Side-chain replacements in an antibody Fv against a GspF domain protein

The target is a type II secretion system GspF domain-containing protein from Lentisphaerota, possibly a single domain of it.

Target: MNLPDKQQRNARFWRKFLRLTRGRVPVLRTLEVVAGEENDAAFRAVISSIKEAMEQGTSMSQALRKYPSEFSASVIELVGMAEKSGAWDEILREIVDGLSEGTFE

Starting Fv, numbered sequentially along each chain: VH: EVQLVESGGGLVQPKGSLKLSCAASGFFFKFHSMNWVRQAPGKGLEWVARIRIYSSNYVTYYADSVKDRFTISRDDSQSMLYLQMNNLKTEDTAMYYCVRYPKGYWGQGTSVTVSS VL: DIQMTQSPASLSASVGETVTITCRASGNIRNRLAWFQQKQGKSPQLLVYNANNLGDGVPSRFSGSGSGTQYSLKINSLQPEDFGSYYCQHLYSSSYTFGGGTKLEIK

Folding the sequences together gives this model.
């Protein structure tokens, strides 16, 4: 997968995450839904691993750190900010825009 | 809404120096690489410099025409982008724009004139 | 550094016509290409990013296409407000070079 294709897949993941979060879907259910819709088996396994870590009490930002090839330090910090502030809608929009724009790379 | 406001342009003599500023608002500035672009009167657009973000160690890139004379920098705590321009030449005369890519948020520009 | 060769340098067309502007990159830019419109005396405005994504509020008569080293901007049903200059720019890797521009004049 070349850089634009991987970046587009990651942007789609976060767009789905944003949509479901705005629909008040709990985060673990959101991860389950997005994993079920993901066609790339390797990335689906990543999403499932994040969900499992969070079920065991790991924060989402900390779970993302296990996959630095999938989630940049900027994305991880933004997720940490959302966890601390509760401003998920604003921060997920920033993540989606940044990935679509390529600014985190 | 994203806003970028350039300032610091003016008239300067050849071999002089000038520092441009860009005030950013409406987005999380520290997470976006930033650029300067210029346009000489009647000419096309020329990319000048880029600075990456903190997680990429603020790596900088410059057009060959300005390398070793211009320095791009940023202050993430104040959401400010800067361009220090030294040893200015008449061919540096241009409108200078602060730009966030790829959706291309542009300021209105600040004018620099290098003339004897 | 990747060079962008944009053509044509100038173009004259009538309202209602369809025009196409092209950019060739000297190396693969992985669809990291943007198109901008600039009206005289104004800052450039985004038309297309990532080769084929339309910017917010941009009329659907604009479209971008291409991949690898070859990219195009198409303007269907040309309107009087479309006159001005058009630039491609690659946003791949380190430097972000522009094409030379296309001045579109409407008859």
């Amino acid at each position: 997968m070349n850089l634009p294709d991987k970046q587009q897949r990651n942007a789609r993941f976060w767009r789905k995450f944003l949509r479901l979060t705005r629909g008040r879907v709990p985060v673990l259910r959101t991860l389950e839904v997005v994993a079920g819709e993901e066609n790339d088996a390797a990335f689906r396994a990543v999403i499932s691993s994040i969900k499992e870590a969070m079920e065991q009490g790991t924060s989402m930002s900390q779970a993302l750190r296990k996959y630095p090839s999938e989630f940049s330090a900027s994305v991880i910090e933004l997720v940490g900010m959302a966890e601390k502030s509760g401003a998920w809608d604003e921060i997920l929009r920033e993540i989606v825009d940044g990935l679509s724009e390529g600014t985190f790379e | 809404e994203v806003q970028l406001v350039e300032s610091g342009g003016g008239l300067v003599q050849p071999k002089g120096s000038l520092k441009l500023s860009c005030a950013a608002s409406g987005f999380f500035f520290k997470f976006h690489s930033m650029n300067w672009v210029r346009q000489a009167p009647g000419k096309g657009l020329e990319w000048v410099a880029r600075i990456r973000i903190y997680s990429s160690n603020y790596v900088t890139y410059y057009a060959d025409s300005v390398k070793d004379r211009f320095t791009i920098s940023r202050d993430d705590s104040q959401s400010m982008l800067y361009l220090q321009m030294n040893n200015l030449k008449t061919e540096d005369t241009a409108m200078y724009y602060c730009v966030r890519y790829p959706k291309g948020y542009w300021g209105q520009g600040t004018s620099v004139t290098v003339s004897s | 550094d990747i060079q962008m060769t944009q053509s044509p340098a100038s173009l004259s067309a009538s309202v209602g016509e369809t025009v196409t502007i092209t950019c060739r990159a000297s190396g693969n830019i992985r669809n990291r290409l943007a198109w901008f419109q600039q009206k005289q005396g104004k800052s450039p405005q985004l038309l297309v990013y990532n080769a084929n994504n339309l910017g917010d509020g941009v009329p659907s008569r604009f479209s971008g296409s291409g991949s690898g080293t070859q990219y195009s901007l198409k303007i269907n049903s040309l309107q009087p407000e479309d006159f001005g200059s058009y630039y491609c720019q690659h946003l791949y890797s380190s430097s972000y070079t522009f094409g030379g521009g296309t001045k579109l004049e409407i008859k």

All structures and binding outcomes here are computed predictions, not measurements.

The first mutant is VH p.Arg52Tyr/p.Ile53Phe. In the starting design, our initial reference, VH Arg52 hydrogen-bonds to the backbone of target Glu105, while VH Ile53 grazes target Ser74 and Thr103. Computed against the reference, the pair is negative for binding. No reliable pose emerges. Losing the arginine or crowding the loop with two rings could be responsible.

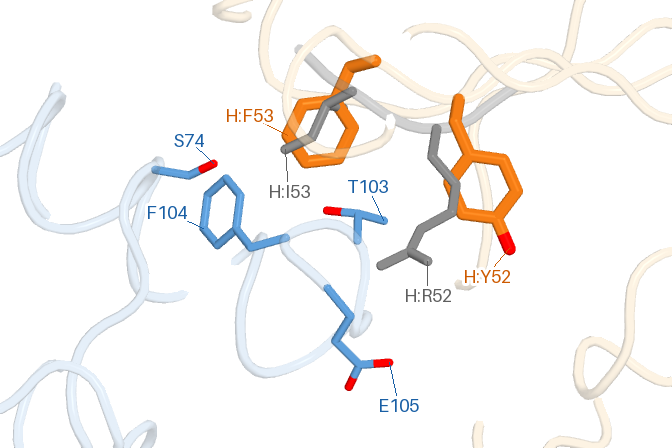
VH p.Arg52Tyr/p.Ile53Phe near target Ser74, Thr103 and Glu105, with old side chains gray, new ones orange and target residues blue. In every panel, a dashed line is a polar contact in that particular model; the text goes by what most predictions agree on, which may be fewer bonds.

In VL p.Tyr49Thr/p.Tyr92Trp, the first tyrosine only brushes target Ser100 and the second has no lasting contact. These replacements are expected to leave the complex about as strong, and the reference stays. VL Thr49 makes no consistent contact and VL Trp92 rests on target Pro4, apparently too peripheral a gain to matter.

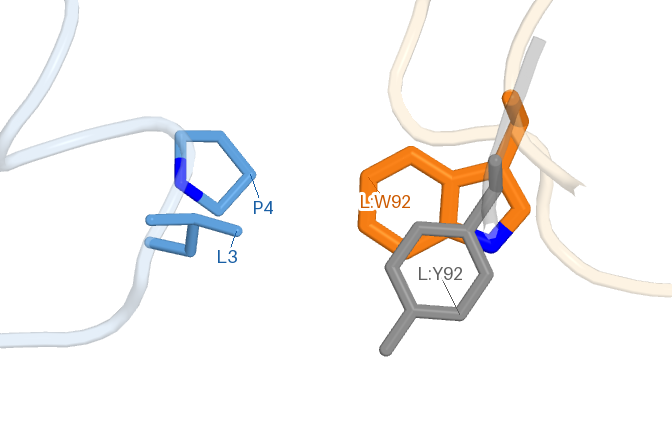
VL p.Tyr92Trp beside target Leu3 and Pro4.

VH p.Lys103Tyr/VL p.Arg30Ile removes a lysine lying against target Glu101 and an arginine lying against target Pro4. This mutant is predicted to bind worse. Its placement is uncertain, though shedding two positive charges plausibly suits this acidic site poorly.

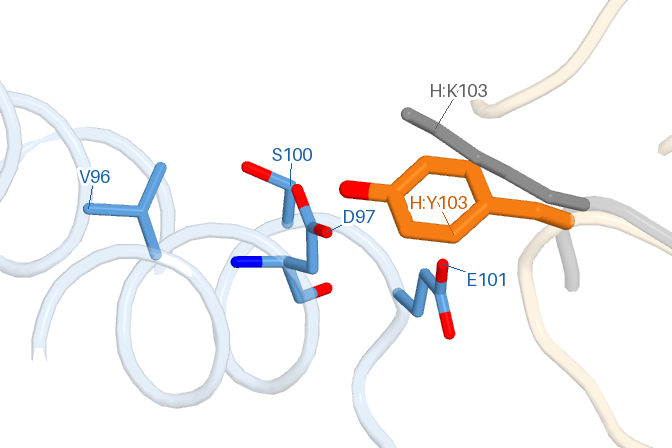
VH p.Lys103Tyr, laid onto the earlier pose, near target Asp97, Ser100 and Glu101.

VH p.Ser55His replaces a CDR-H2 serine that hydrogen-bonds to target Ser74. With this replacement, the complex is predicted to form more readily, and the mutant becomes the reference. The histidine packs against target Ala73 and Ser74 and hydrogen-bonds to Glu77. Its larger, still polar ring seems to outweigh two losses: the bond from VH Tyr54 to target Glu77 and the contact of VH Phe28 with target Ile91.

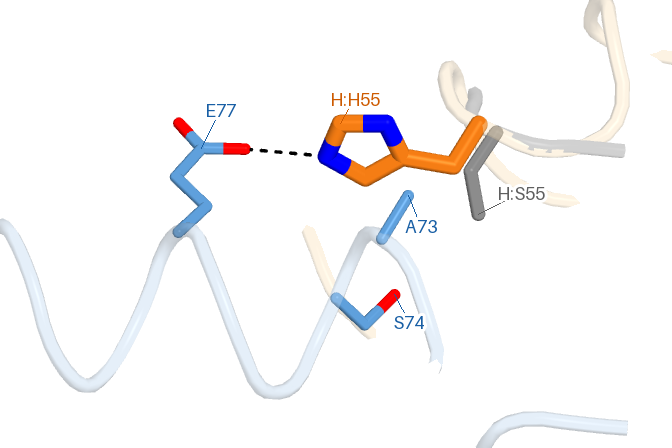
VH p.Ser55His beside target Ala73, Ser74 and Glu77.

VH p.Phe28Asn alters a CDR-H1 ring that lies on target Met81, Glu90 and Glu94. Applied to the reference, it strongly disfavors predicted binding. The model finds no dependable pose. A small amide probably cannot cover the methionine and the glutamates' aliphatic stems as a ring does.

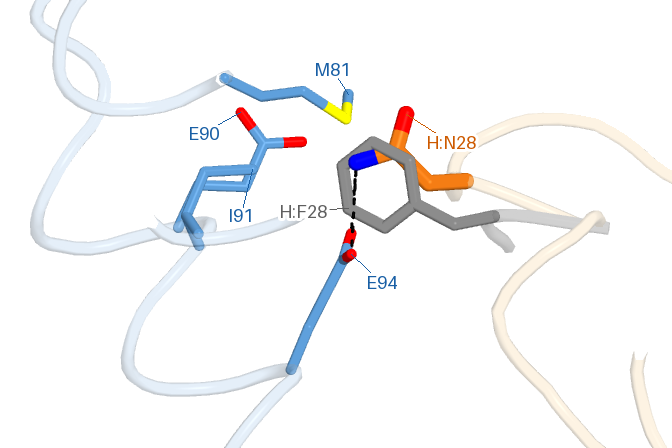
VH p.Phe28Asn near target Met81, Glu90, Ile91 and Glu94.

VH p.Phe28Leu/p.Arg52Gln changes the same ring along with the arginine that bonds to the backbone of target Glu105. The binder bearing both is predicted to underperform the reference. The leucine keeps target Met81 and Glu94 but misses Glu90, and the glutamine merely grazes Glu105. Either shorter side chain could explain the loss.

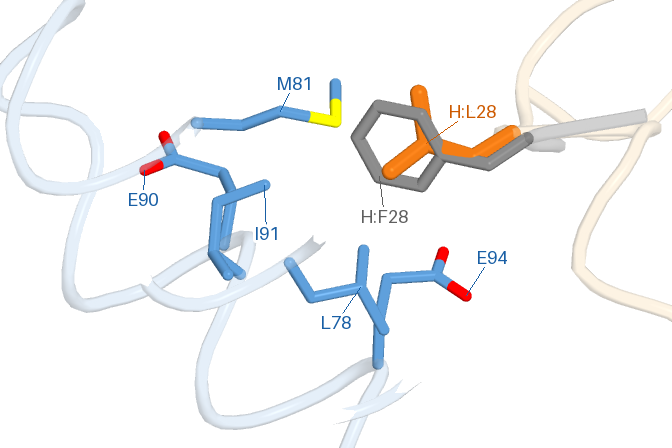
VH p.Phe28Leu near target Met81, Glu90 and Glu94.

Next comes VH p.Phe31Val/p.His32Tyr. VH Phe31 nestles among target Ser74, Glu77, Leu78, Met81 and Phe104, while VH His32 hydrogen-bonds to target Glu94 and leans on Thr103. The computed outcome is strongly negative for binding, and no trustworthy pose remains. Valine may underfill the pocket, or tyrosine may be too long for the histidine's place.

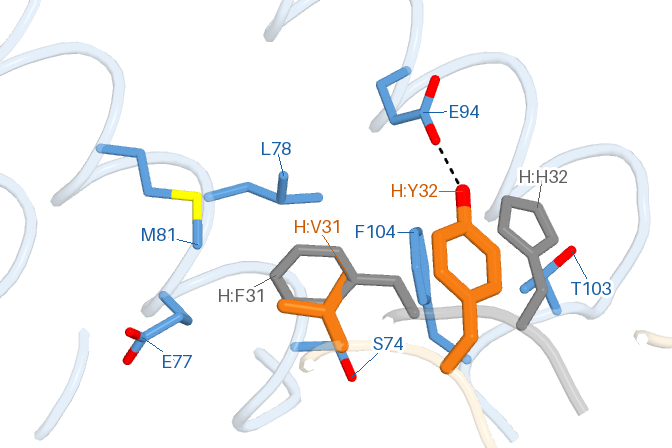
VH p.Phe31Val/p.His32Tyr among target Leu78, Met81, Glu94, Thr103 and Phe104.

VL p.Asn50Glu replaces a CDR-L2 residue in faint contact with target Ser100. It is expected to weaken the complex. The glutamate forms salt bridges with target Arg22 and Arg93, but the pose shifts, separating VH His32 from target Thr103 and VH Lys103 from target Glu101. The new ion pairs appear to cost more than they return.

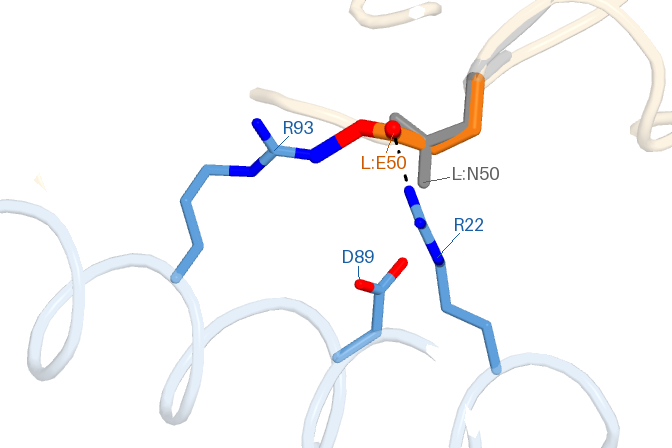
VL p.Asn50Glu near target Arg22, Asp89 and Arg93, with the old binder laid onto the new pose.

VH p.Phe31Met changes only the ring seated by target Leu78, Met81 and Phe104. This mutant is predicted to bind far worse. It has no well-defined pose, suggesting that hydrophobicity is insufficient and the pocket needs a flat, rigid shape.

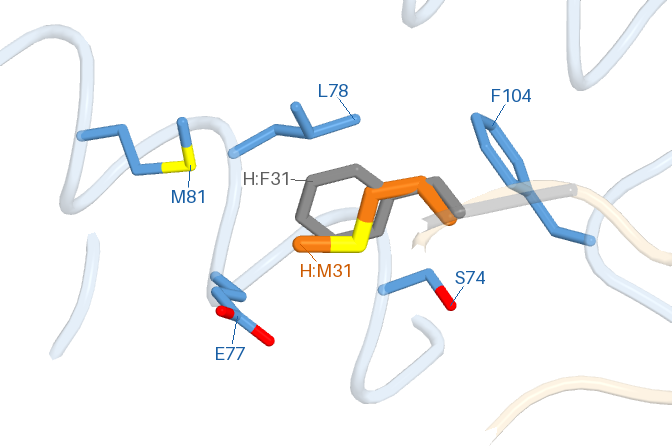
VH p.Phe31Met among target Ser74, Glu77, Leu78, Met81 and Phe104.

VH p.Lys30Tyr replaces the lysine that forms a salt bridge with target Glu77. After this replacement, the modelled complex forms less readily. The tyrosine packs against Glu77 and hydrogen-bonds to it, while VH Phe28 trades target Met81 and Glu90 for Leu78. A neutral hydrogen bond seems a poor substitute for the charge pair.

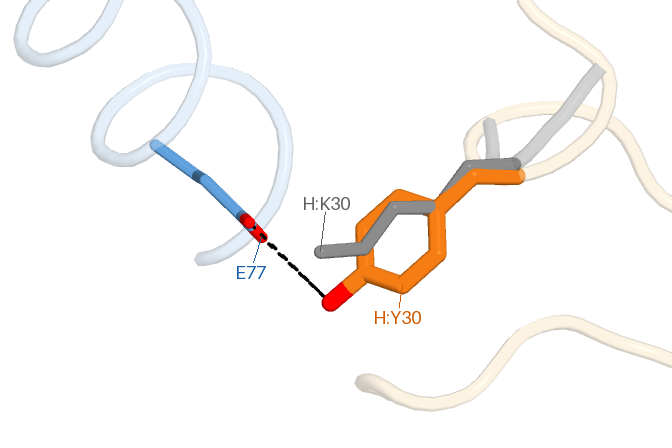
VH p.Lys30Tyr beside target Glu77.

In VH p.His55Trp/p.Pro102His, the outgoing histidine touches target Ala73, Ser74 and Glu77, and the CDR-H3 proline sits against target Glu101. Together the replacements strongly disfavor predicted binding. The mutant cannot be placed with confidence. Tryptophan may be too bulky, or the loop may need proline's rigidity.

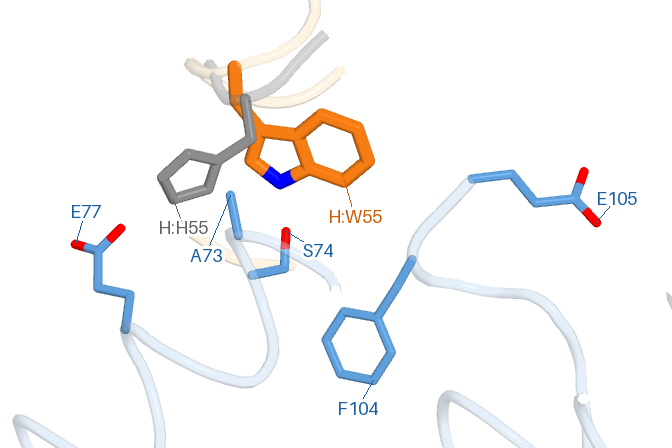
VH p.His55Trp near target Ala73, Ser74 and Glu77.

VH p.Phe28Tyr/p.Ser56Lys alters the ring on target Met81, Glu90 and Glu94 and a serine without a stable contact. This binder is predicted to outperform the reference and takes its place. The tyrosine keeps the ring's packing, reaches target Ile91 and hydrogen-bonds to Glu90. The lysine brushes target Phe104 and Glu105. Both the hydroxyl and the charge plausibly suit these acidic surroundings, and their contributions cannot be separated.

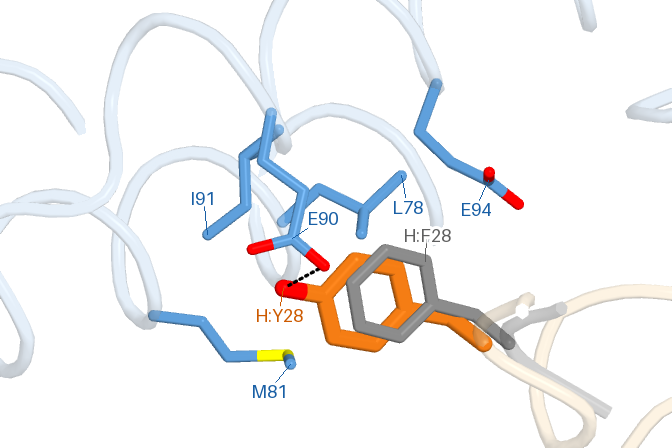
VH p.Phe28Tyr near target Met81, Glu90, Ile91 and Glu94.

VH p.Ile53Asp/VL p.Asn50Lys replaces two marginal contacts, the isoleucine's with target Ser74 and the asparagine's with target Ser100 and Glu101. Computed against the reference, the pair is positive for binding and is carried forward. VL Lys50 hydrogen-bonds to the backbone of target Ser100 and Glu101 and packs against the latter. VH Asp53 still only grazes the target, but VH Lys56 gains a bond to the backbone of target Phe104. An amine should suit the exposed carbonyls at this helix end, although the aspartate may also help by adjusting CDR-H2.

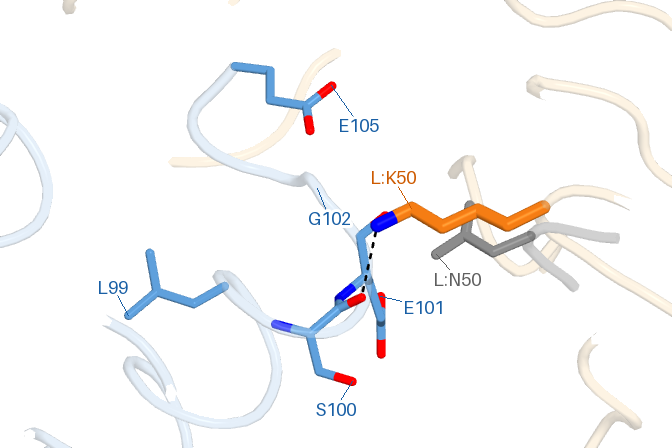
VL p.Asn50Lys beside target Leu99, Ser100, Glu101 and Gly102.

VH p.Phe31Tyr adds a hydroxyl to the ring held by target Ser74, Glu77, Leu78 and Met81. It is expected to weaken the complex greatly. The contacts do not explain this: the packing persists, a hydrogen bond to target Glu77 appears, and VH Tyr28 reaches target Leu78. Burying a polar group in a close-fitting pocket may be the cost.

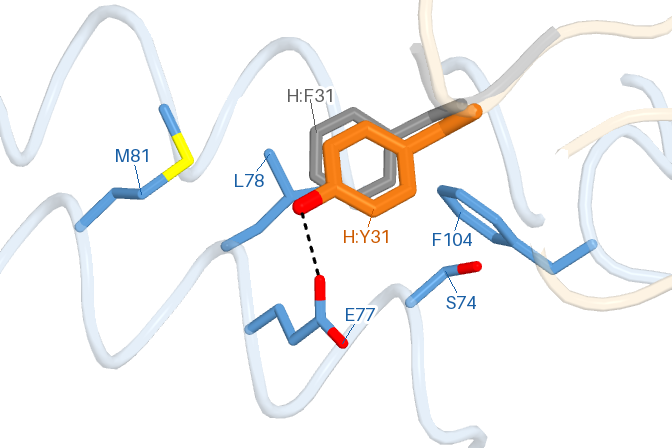
VH p.Phe31Tyr among target Ser74, Glu77, Leu78 and Met81.

VH p.Lys30Asn/VL p.Tyr49Thr replaces the lysine paired with target Glu77 and a framework tyrosine that now has no regular contact. The mutant is predicted to bind worse. Neither new residue engages the target, and VL Lys50 stops packing against target Glu101. The lost salt bridge is the likelier cause, since the VL replacement appeared earlier in a neutral mutant.

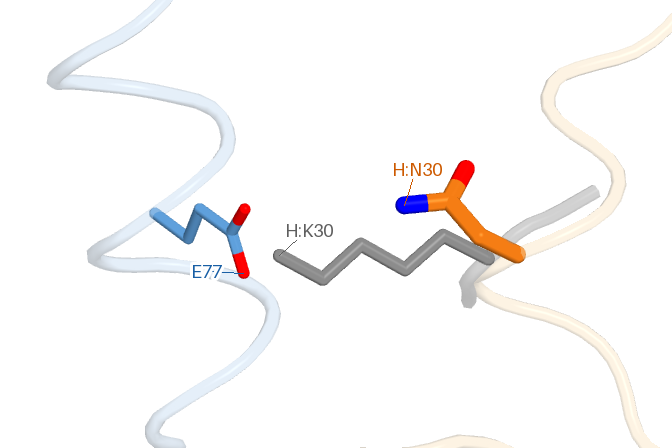
VH p.Lys30Asn near target Glu77.

VH p.Tyr28Lys/p.Phe31Tyr changes both the tyrosine bonded to target Glu90 and the phenylalanine seated by target Leu78 and Met81. With both replacements, the complex is predicted to form far less readily. The lysine touches only target Leu78 and Glu94. The new tyrosine bonds to target Glu77, but neither residue holds Met81, and VL Lys50 again loses its packing. Because VH p.Phe31Tyr fares very poorly alone, the lysine's share is unclear.

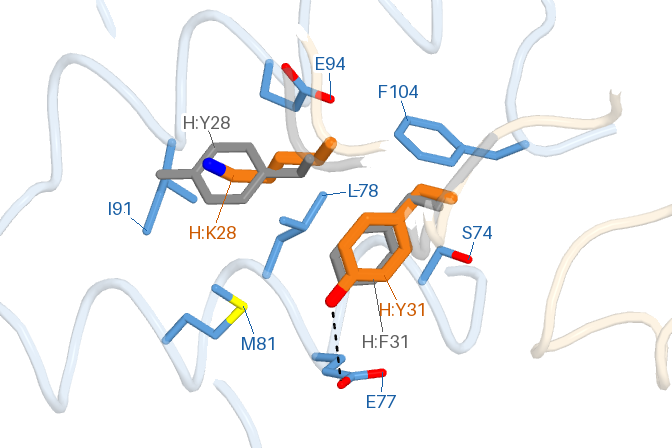
VH p.Tyr28Lys/p.Phe31Tyr near target Glu77, Leu78, Met81 and Glu94.

The best design carries VH p.Phe28Tyr/p.Ile53Asp/p.Ser55His/p.Ser56Lys and VL p.Asn50Lys. It has a confidently modelled interface and is predicted to bind far better than the starting Fv.

Final Fv: VH: EVQLVESGGGLVQPKGSLKLSCAASGFYFKFHSMNWVRQAPGKGLEWVARIRDYHKNYVTYYADSVKDRFTISRDDSQSMLYLQMNNLKTEDTAMYYCVRYPKGYWGQGTSVTVSS VL: DIQMTQSPASLSASVGETVTITCRASGNIRNRLAWFQQKQGKSPQLLVYKANNLGDGVPSRFSGSGSGTQYSLKINSLQPEDFGSYYCQHLYSSSYTFGGGTKLEIK

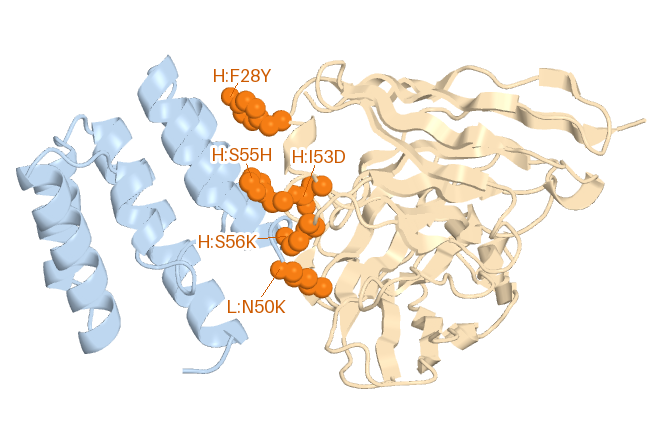
The final complex, with the target pale blue, the binder pale orange and side chains that differ from the start as orange spheres.

For this target, the predictions favor aromatic rings over the hydrophobic patch around Leu78, Met81 and Ile91, surrounded by hydrogen-bond donors and positive charges. VH 31 needs phenylalanine, while VH 28 suits a ring, with tyrosine also bonding to target Glu90. Target Glu77 is best met by VH Lys30 and His55, and target Glu94 by VH His32. The acidic C-terminal stretch, Ser100 to Glu105, is held by VH Arg52, Lys56, Arg100, Pro102 and Lys103 and by VL Arg32 and Lys50, though none of these was tested in isolation.

The predictions argue against reshaping VH Phe31, even by one hydroxyl, putting a small polar residue at VH 28, neutralizing VH Lys30 or placing an acid at VL 50. An added hydrogen bond or salt bridge appears to help only when the central fit is preserved.